# A minibinder and its variants against a putative pre-16S rRNA nuclease

The target was a bacterial putative pre-16S rRNA nuclease.

Target sequence: MRILALDHGTRRVGVAVSDEMKMIASPLEYIPAEPFADFLLRLEEILREKEVELILIGMPRNMDGSYGPATLKVQEFVAALKETIAIPIKTLDERLTTVQAQKFLIQGNVRRDKRKEKVDKTAAAILLQSYLDSAGAS

Starting binder sequence: QGISFADLSDLVRREMKKQGPKFTRKSLAKIMKKYKGNFTSPYEMHMFKVFERRLRRYLRRFRRRLRRRNQ

The two are predicted to dock like this:
Amino acid sequence: MRILALDHGTRRVGVAVSDEMKMIASPLEYIPAEPFADFLLRLEEILREKEVELILIGMPRNMDGSYGPATLKVQEFVAALKETIAIPIKTLDERLTTVQAQKFLIQGNVRRDKRKEKVDKTAAAILLQSYLDSAGAS
Amino acid sequence: QGISFADLSDLVRREMKKQGPKFTRKSLAKIMKKYKGNFTSPYEMHMFKVFERRLRRYLRRFRRRLRRRNQ
């Protein structure tokens, strides 16, 4: 069984899944955020196809730990998912996950080209990989 | 369109199980070479290298377990 991560956005939701050995996170697709009924239909197909046992969702916070406007939107999204999705949903504090993801990207970004900091648009995979790396210490 | 890292991991694991002792480092290298072109972004290229290293380590452990079982 696998772990799935969601990166919530107002226009689309990024999806990443792990392998069965929980070794590597892969970006899977983007799903349009609206209409929510269509989003749920596609999400449920993925959850079944990939045999997902846990859903991770990043919870944004200001660096001082306070909630911001993006936090409220994610909280509403999580609440809506819990009304229909039976698979456990775990929220992760993005302050810690973002730091770990940035460290991972810095370690991997050895390119000589310094045009600008390019972050792969697979934020869900970065979140999931950070979780897998923390959990895989056992 | 194409294969994800998670799908590639599952493919390699299935082939290792199917072929047993016949699955070697050369077998892994052939699979990785076949799918390398599916991973073109800077992030994906970096993760491909990390992933291949992790798979080689996993393969060494798998082959060691097979030797112990045959003794």

All structures and binding effects described here were predicted by computation, and none is an experimental finding.

## D10S

In the starting binder, the first template, D10 on helix 1 formed a salt bridge with target R2 and a hydrogen bond to the backbone of target E20, close to that residue's negative charge. When D10S was introduced, the predicted complex was weaker. The variant could not be placed reliably on the target, but serine presumably gave up a useful attraction to the arginine.

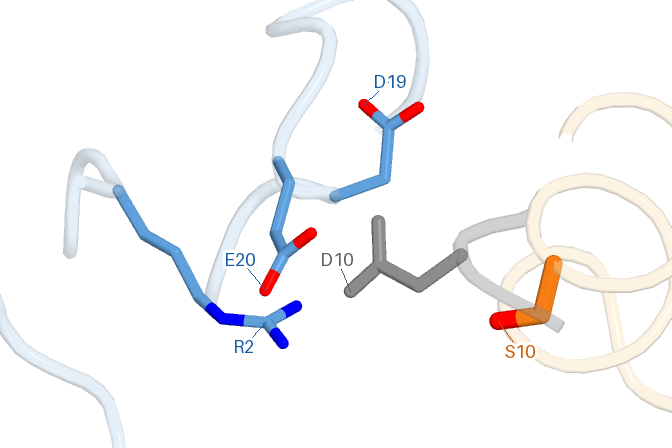
D10S beside target R2, D19 and E20, with the old side chain in gray, the new one in orange and target residues in blue. The close-ups each come from a single predicted structure, whose polar contacts are dashed; only those that persist from model to model count as bonds in the text.

## D10L

Leucine replaced the same aspartate, the partner of target R2 and E20. Predicted binding with D10L worsened. The geometry of this complex was uncertain, though a hydrocarbon side chain can supply neither a salt bridge nor a hydrogen bond.

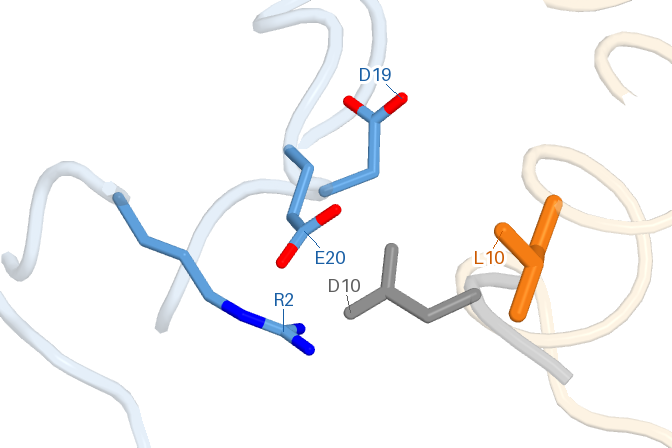
D10L with target R2, D19 and E20.

## F5L

Binder F5, on helix 1, rested against target I24 and made a backbone hydrogen bond to target S26. Benchmarked against the template, the F5L variant ranked higher for predicted binding and became the new template.

Leucine kept both interactions. Elsewhere, binder D10 and P42 gained packing against target D19 and L105, respectively, and binder Y43 gained a hydrogen bond to the backbone of target A25. The smaller hydrophobic side chain may have let the binder settle more closely.

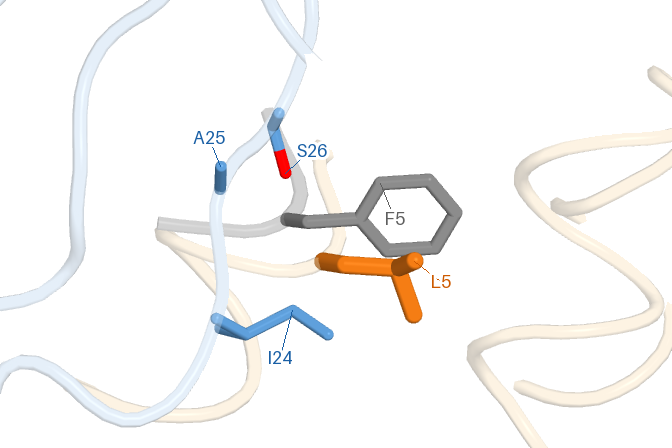
F5L with target I24, A25 and S26.

## R13V

Further along helix 1, binder R13 formed a salt bridge with target E20 and lay against target M21. The predicted outcome of R13V was an improvement in target engagement, and the mutation joined F5L in the template. Valine kept the methionine contact without the salt bridge. Pairing a flexible arginine costs mobility and hydration, so a compact nonpolar group may have been more economical.

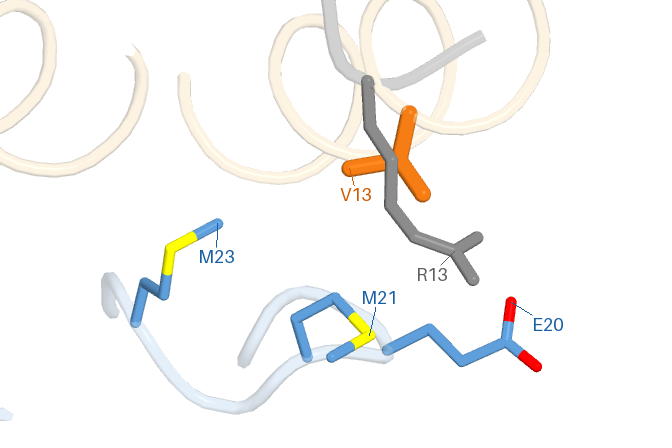
R13V with target E20, M21 and M23.

## Y58V

On helix 3, binder Y58 leaned on target M21. In simulations of the complex, the Y58V variant was predicted to bind about as favorably as the template, which was retained. Valine touched target M21 and M23, suggesting that these methionines did not require an aromatic partner.

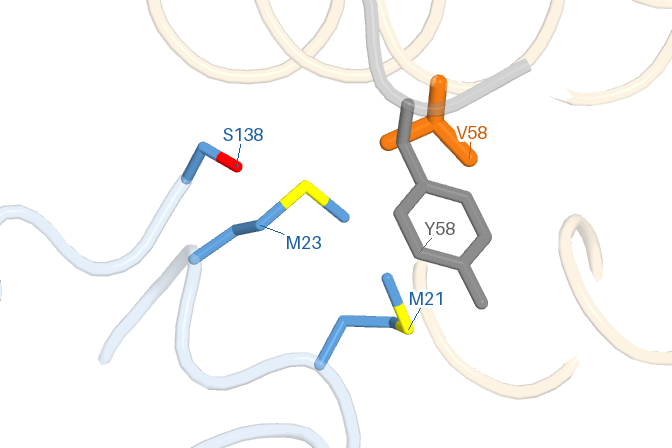
Y58V with target M21, M23 and S138.

## D10R

Binder D10 still engaged target R2 and the E20 backbone, and now packed against target D19, close to the charges of both acidic residues. When D10R was introduced, the modelled complex was much weaker. No dependable binding geometry emerged. The charge reversal probably turned attraction to target R2 into repulsion, which the nearby acids did not offset.

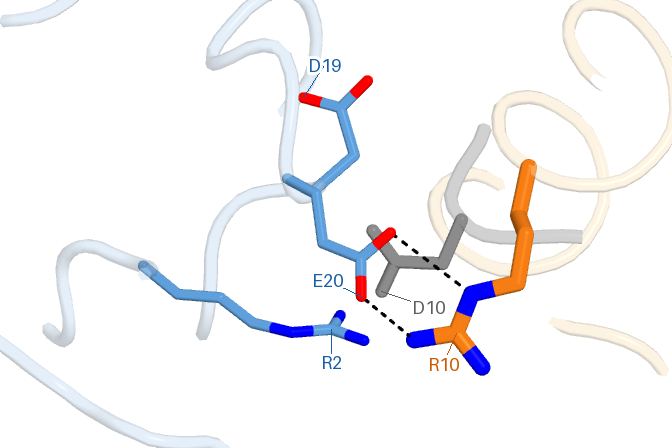
D10R with target R2, D19 and E20.

## D10Y

Tyrosine took the place of binder D10 among target R2, D19 and E20. Predicted binding with D10Y worsened sharply. The new contacts could not be assigned with confidence, but a neutral ring would forfeit the salt bridge and might fit poorly beside the target loop.

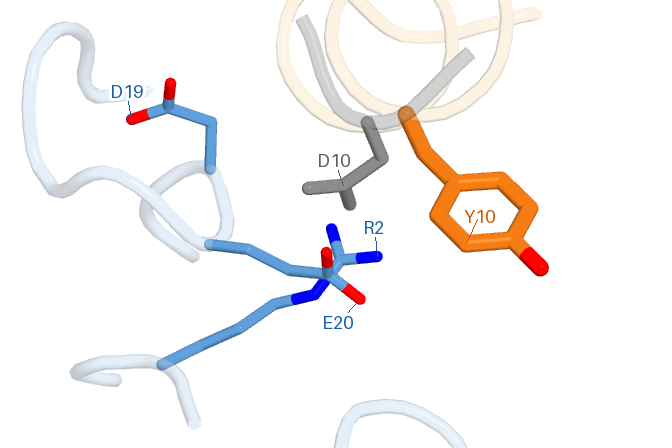
D10Y with target R2, D19 and E20.

## L5H

Binder L5 packed against target I24 and shared a backbone hydrogen bond with target S26. Compared with the template, the L5H variant ranked lower for predicted binding. Histidine preserved both contacts, while binder Y58 gained contact with target M23 and binder Y43 lost its bond to the backbone of target A25. A polar ring was probably a poorer match than leucine for the isoleucine surface.

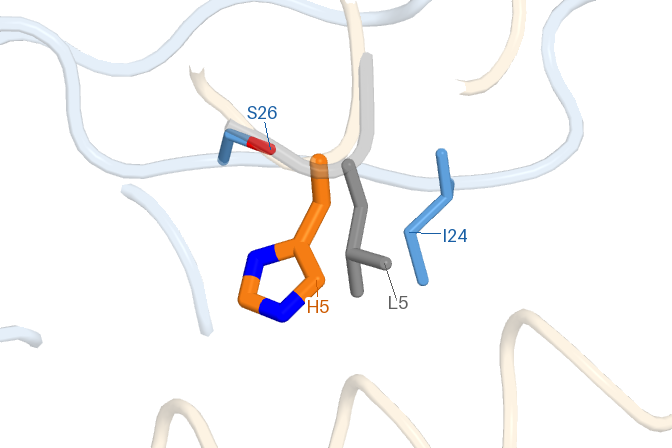
L5H with target I24 and S26.

## P42E

Binder P42, at the start of helix 3, only grazed target G108. The computed outcome of P42E was essentially no change in engagement, and proline stayed. Glutamate merely brushed target F104, G108 and V110, apparently too lightly to matter.

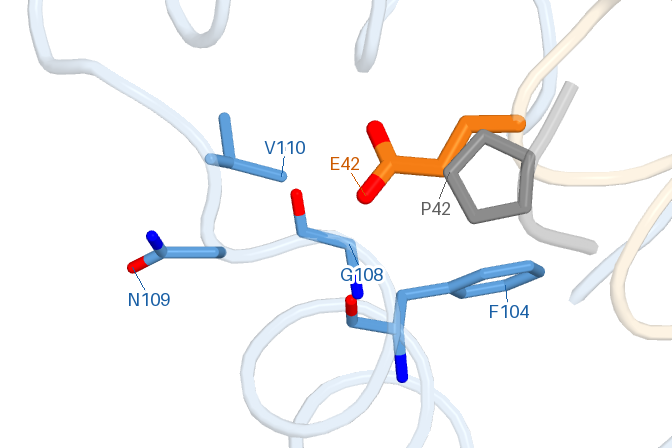
P42E with target F104, G108, N109 and V110.

## D10A

Alanine removed the carboxylate through which binder D10 engaged target R2 and E20. In simulations, the D10A variant was computed to bind far less favorably than the template. Alanine made no lasting contact with the target. Since so small a residue is unlikely to clash, the loss pointed to the value of the aspartate's own interactions.

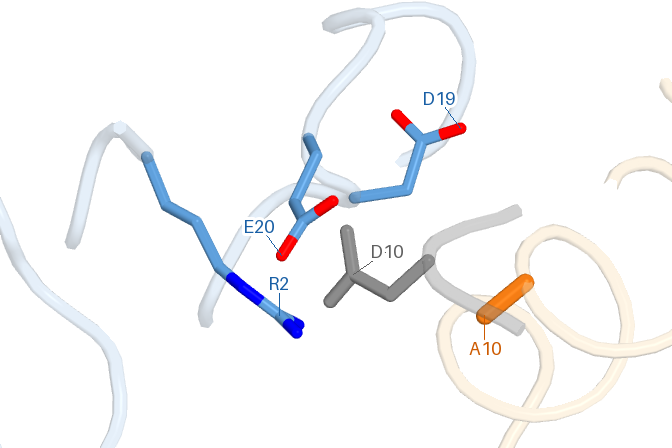
D10A with target R2, D19 and E20.

## Y58L

Leucine replaced binder Y58, which lay against target M21. With Y58L in place, the predicted complex was about as tight as before, and the template kept tyrosine. Leucine contacted target M23 instead. As with valine, one nonpolar contact seemed able to stand in for another.

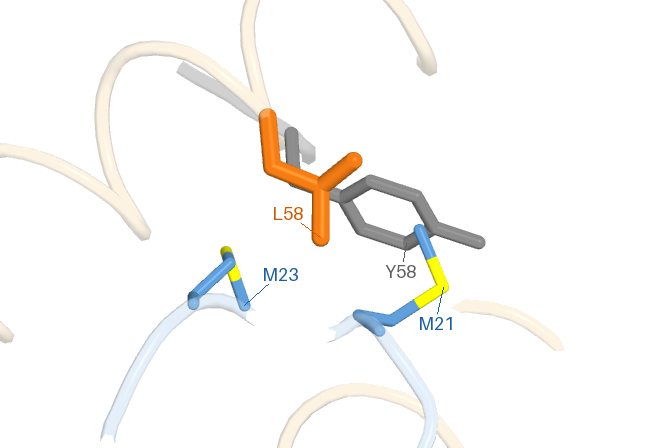
Y58L with target M21 and M23.

## H46F

Binder H46, on helix 3, packed against F104 in a target helix. Predicted binding with H46F held, and the mutation was not carried forward. Phenylalanine kept that contact and also reached target Q107, with no evident benefit. Either ring appeared adequate here.

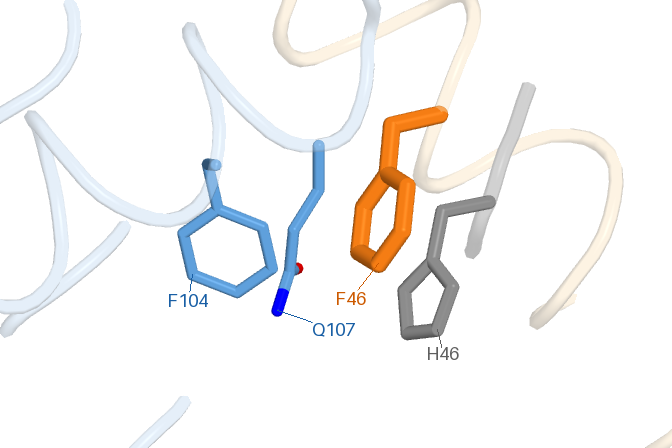
H46F with target F104 and Q107.

## F51E

Binder F51, on helix 3, rested on target I24. Set against the template, the F51E variant ranked far lower for predicted binding. Its placement on the target was uncertain. A likely cause was the cost of stripping water from a carboxylate beside a hydrophobic side chain.

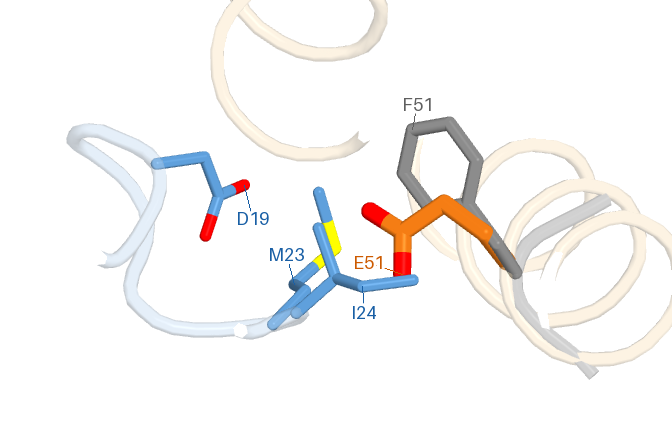
F51E with target D19, M23 and I24, the variant superimposed on the template's pose.

## P42L

Leucine replaced binder P42, which had made only glancing contact with target G108. The predicted outcome of P42L was no appreciable change, so the template stood. Leucine packed against target V110, but the similar results for proline, glutamate and leucine suggested that this position contributed little.

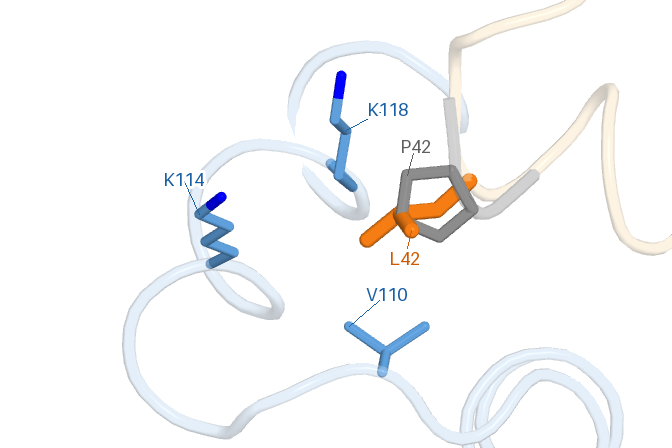
P42L with target V110, K114 and K118, the old binder superimposed on the new pose.

## D10Q

Glutamine put a longer, neutral side chain where binder D10 had met target R2, D19 and E20. In simulations, the D10Q variant was predicted to bind less favorably than the template. Glutamine packed against target R2 and E20 and hydrogen-bonded to both the backbone and side chain of the latter. These contacts apparently could not replace the salt bridge.

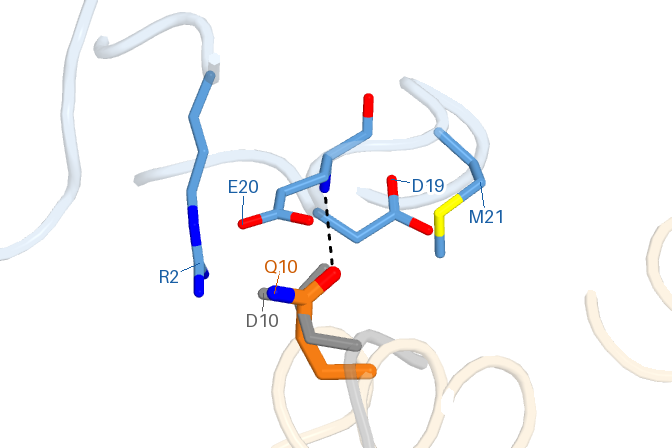
D10Q with target R2, D19, E20 and M21.

## F51L

Leucine replaced the ring of binder F51 against target I24. When F51L was introduced, the predicted complex was much tighter, and the variant became the template.

Leucine contacted both M23 and I24 of the target, and binder Y58 also reached that methionine. Binder Y43 lost its hydrogen bond to the backbone of target A25 and its packing against target A125. A better fit of the branched side chain to the hydrophobic loop probably outweighed those losses.

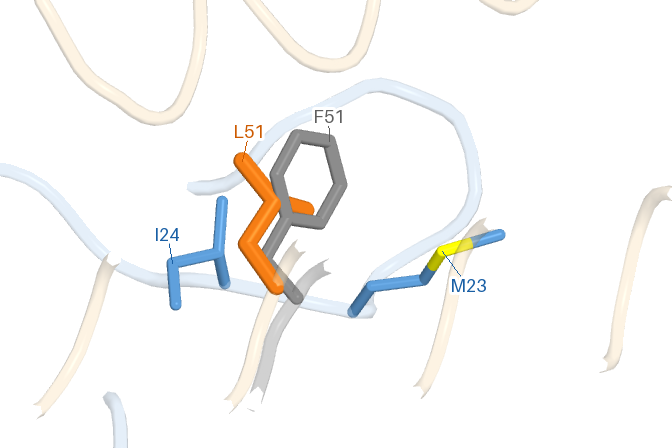
F51L with target M23 and I24.

## R14K

Binder R14, on helix 1, had no persistent contact with the target. Predicted binding with R14K held, and arginine was retained. Lysine likewise found no steady partner, consistent with a charge-preserving mutation outside the interface.

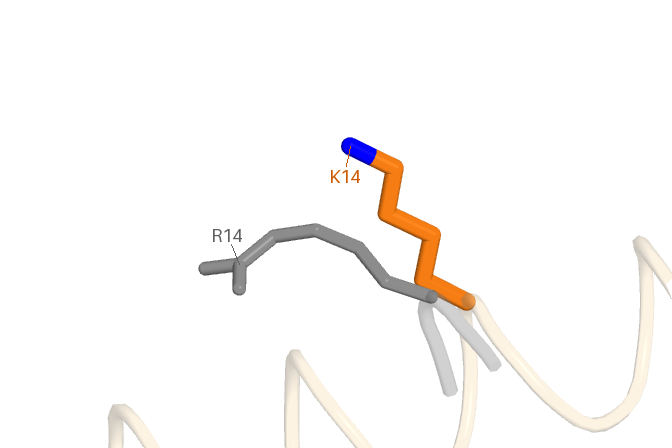
R14K, with no target residue near enough to be drawn.

## V13R

Binder V13, in contact with target M21, was returned to the original arginine. Benchmarked against the template, the V13R variant ranked lower for predicted binding. Arginine packed against target E20 and M21 and restored the salt bridge to the glutamate, so the contacts alone did not explain the loss. The result agreed with R13V and may again have reflected the cost of ordering and dehydrating arginine.

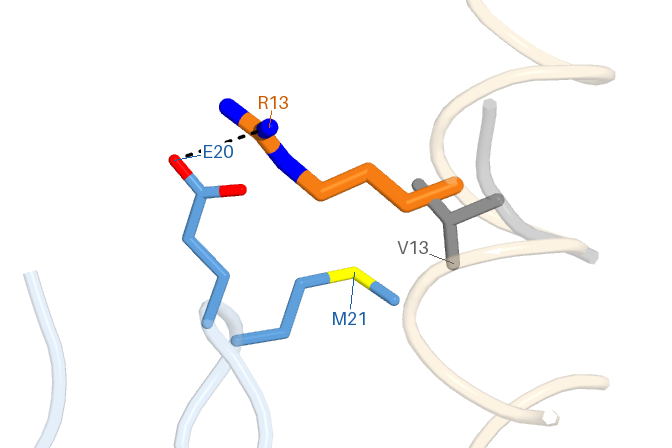
V13R with target E20 and M21.

## F5L, R13V and F51L together

The best design carried F5L, R13V and F51L. It ranked far above the starting binder for predicted binding, and its interface was modelled with confidence.

Final binder sequence: QGISLADLSDLVVREMKKQGPKFTRKSLAKIMKKYKGNFTSPYEMHMFKVLERRLRRYLRRFRRRLRRRNQ

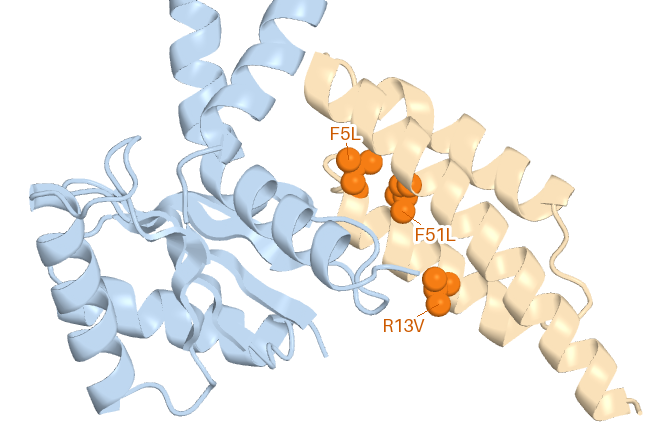
The whole final complex, with the target in pale blue, the binder in pale orange and the side chains changed by F5L, R13V and F51L as orange spheres.

## What the predictions favored

The predictions favored compact aliphatic side chains against the target's M21, M23 and I24: leucine at binder positions 5 and 51, and valine at 13. Beside this hydrophobic loop they favored aspartate at binder position 10, paired with target R2 and hydrogen-bonded to the backbone of target E20.

Other modelled contacts were not tested by mutation. On helix 1, binder A6 and S9 met target D19, and binder D7 paired with target K50. On helix 3, binder Y43 lay against target F104, T122 and I126, binder M47 touched target I24 and Q129, and binder R54 engaged target M23 and D133. Binder positions 14, 42, 46 and 58 tolerated the substitutions tried, although only another ring was tested at 46 and only nonpolar residues at 58.

The choices the predictions argued against most strongly were glutamate at binder position 51 and the loss of binder D10, where every replacement tried fared worse. They also disfavored phenylalanine at 5 or 51, histidine at 5, and arginine at 13, even though that arginine offered a salt bridge.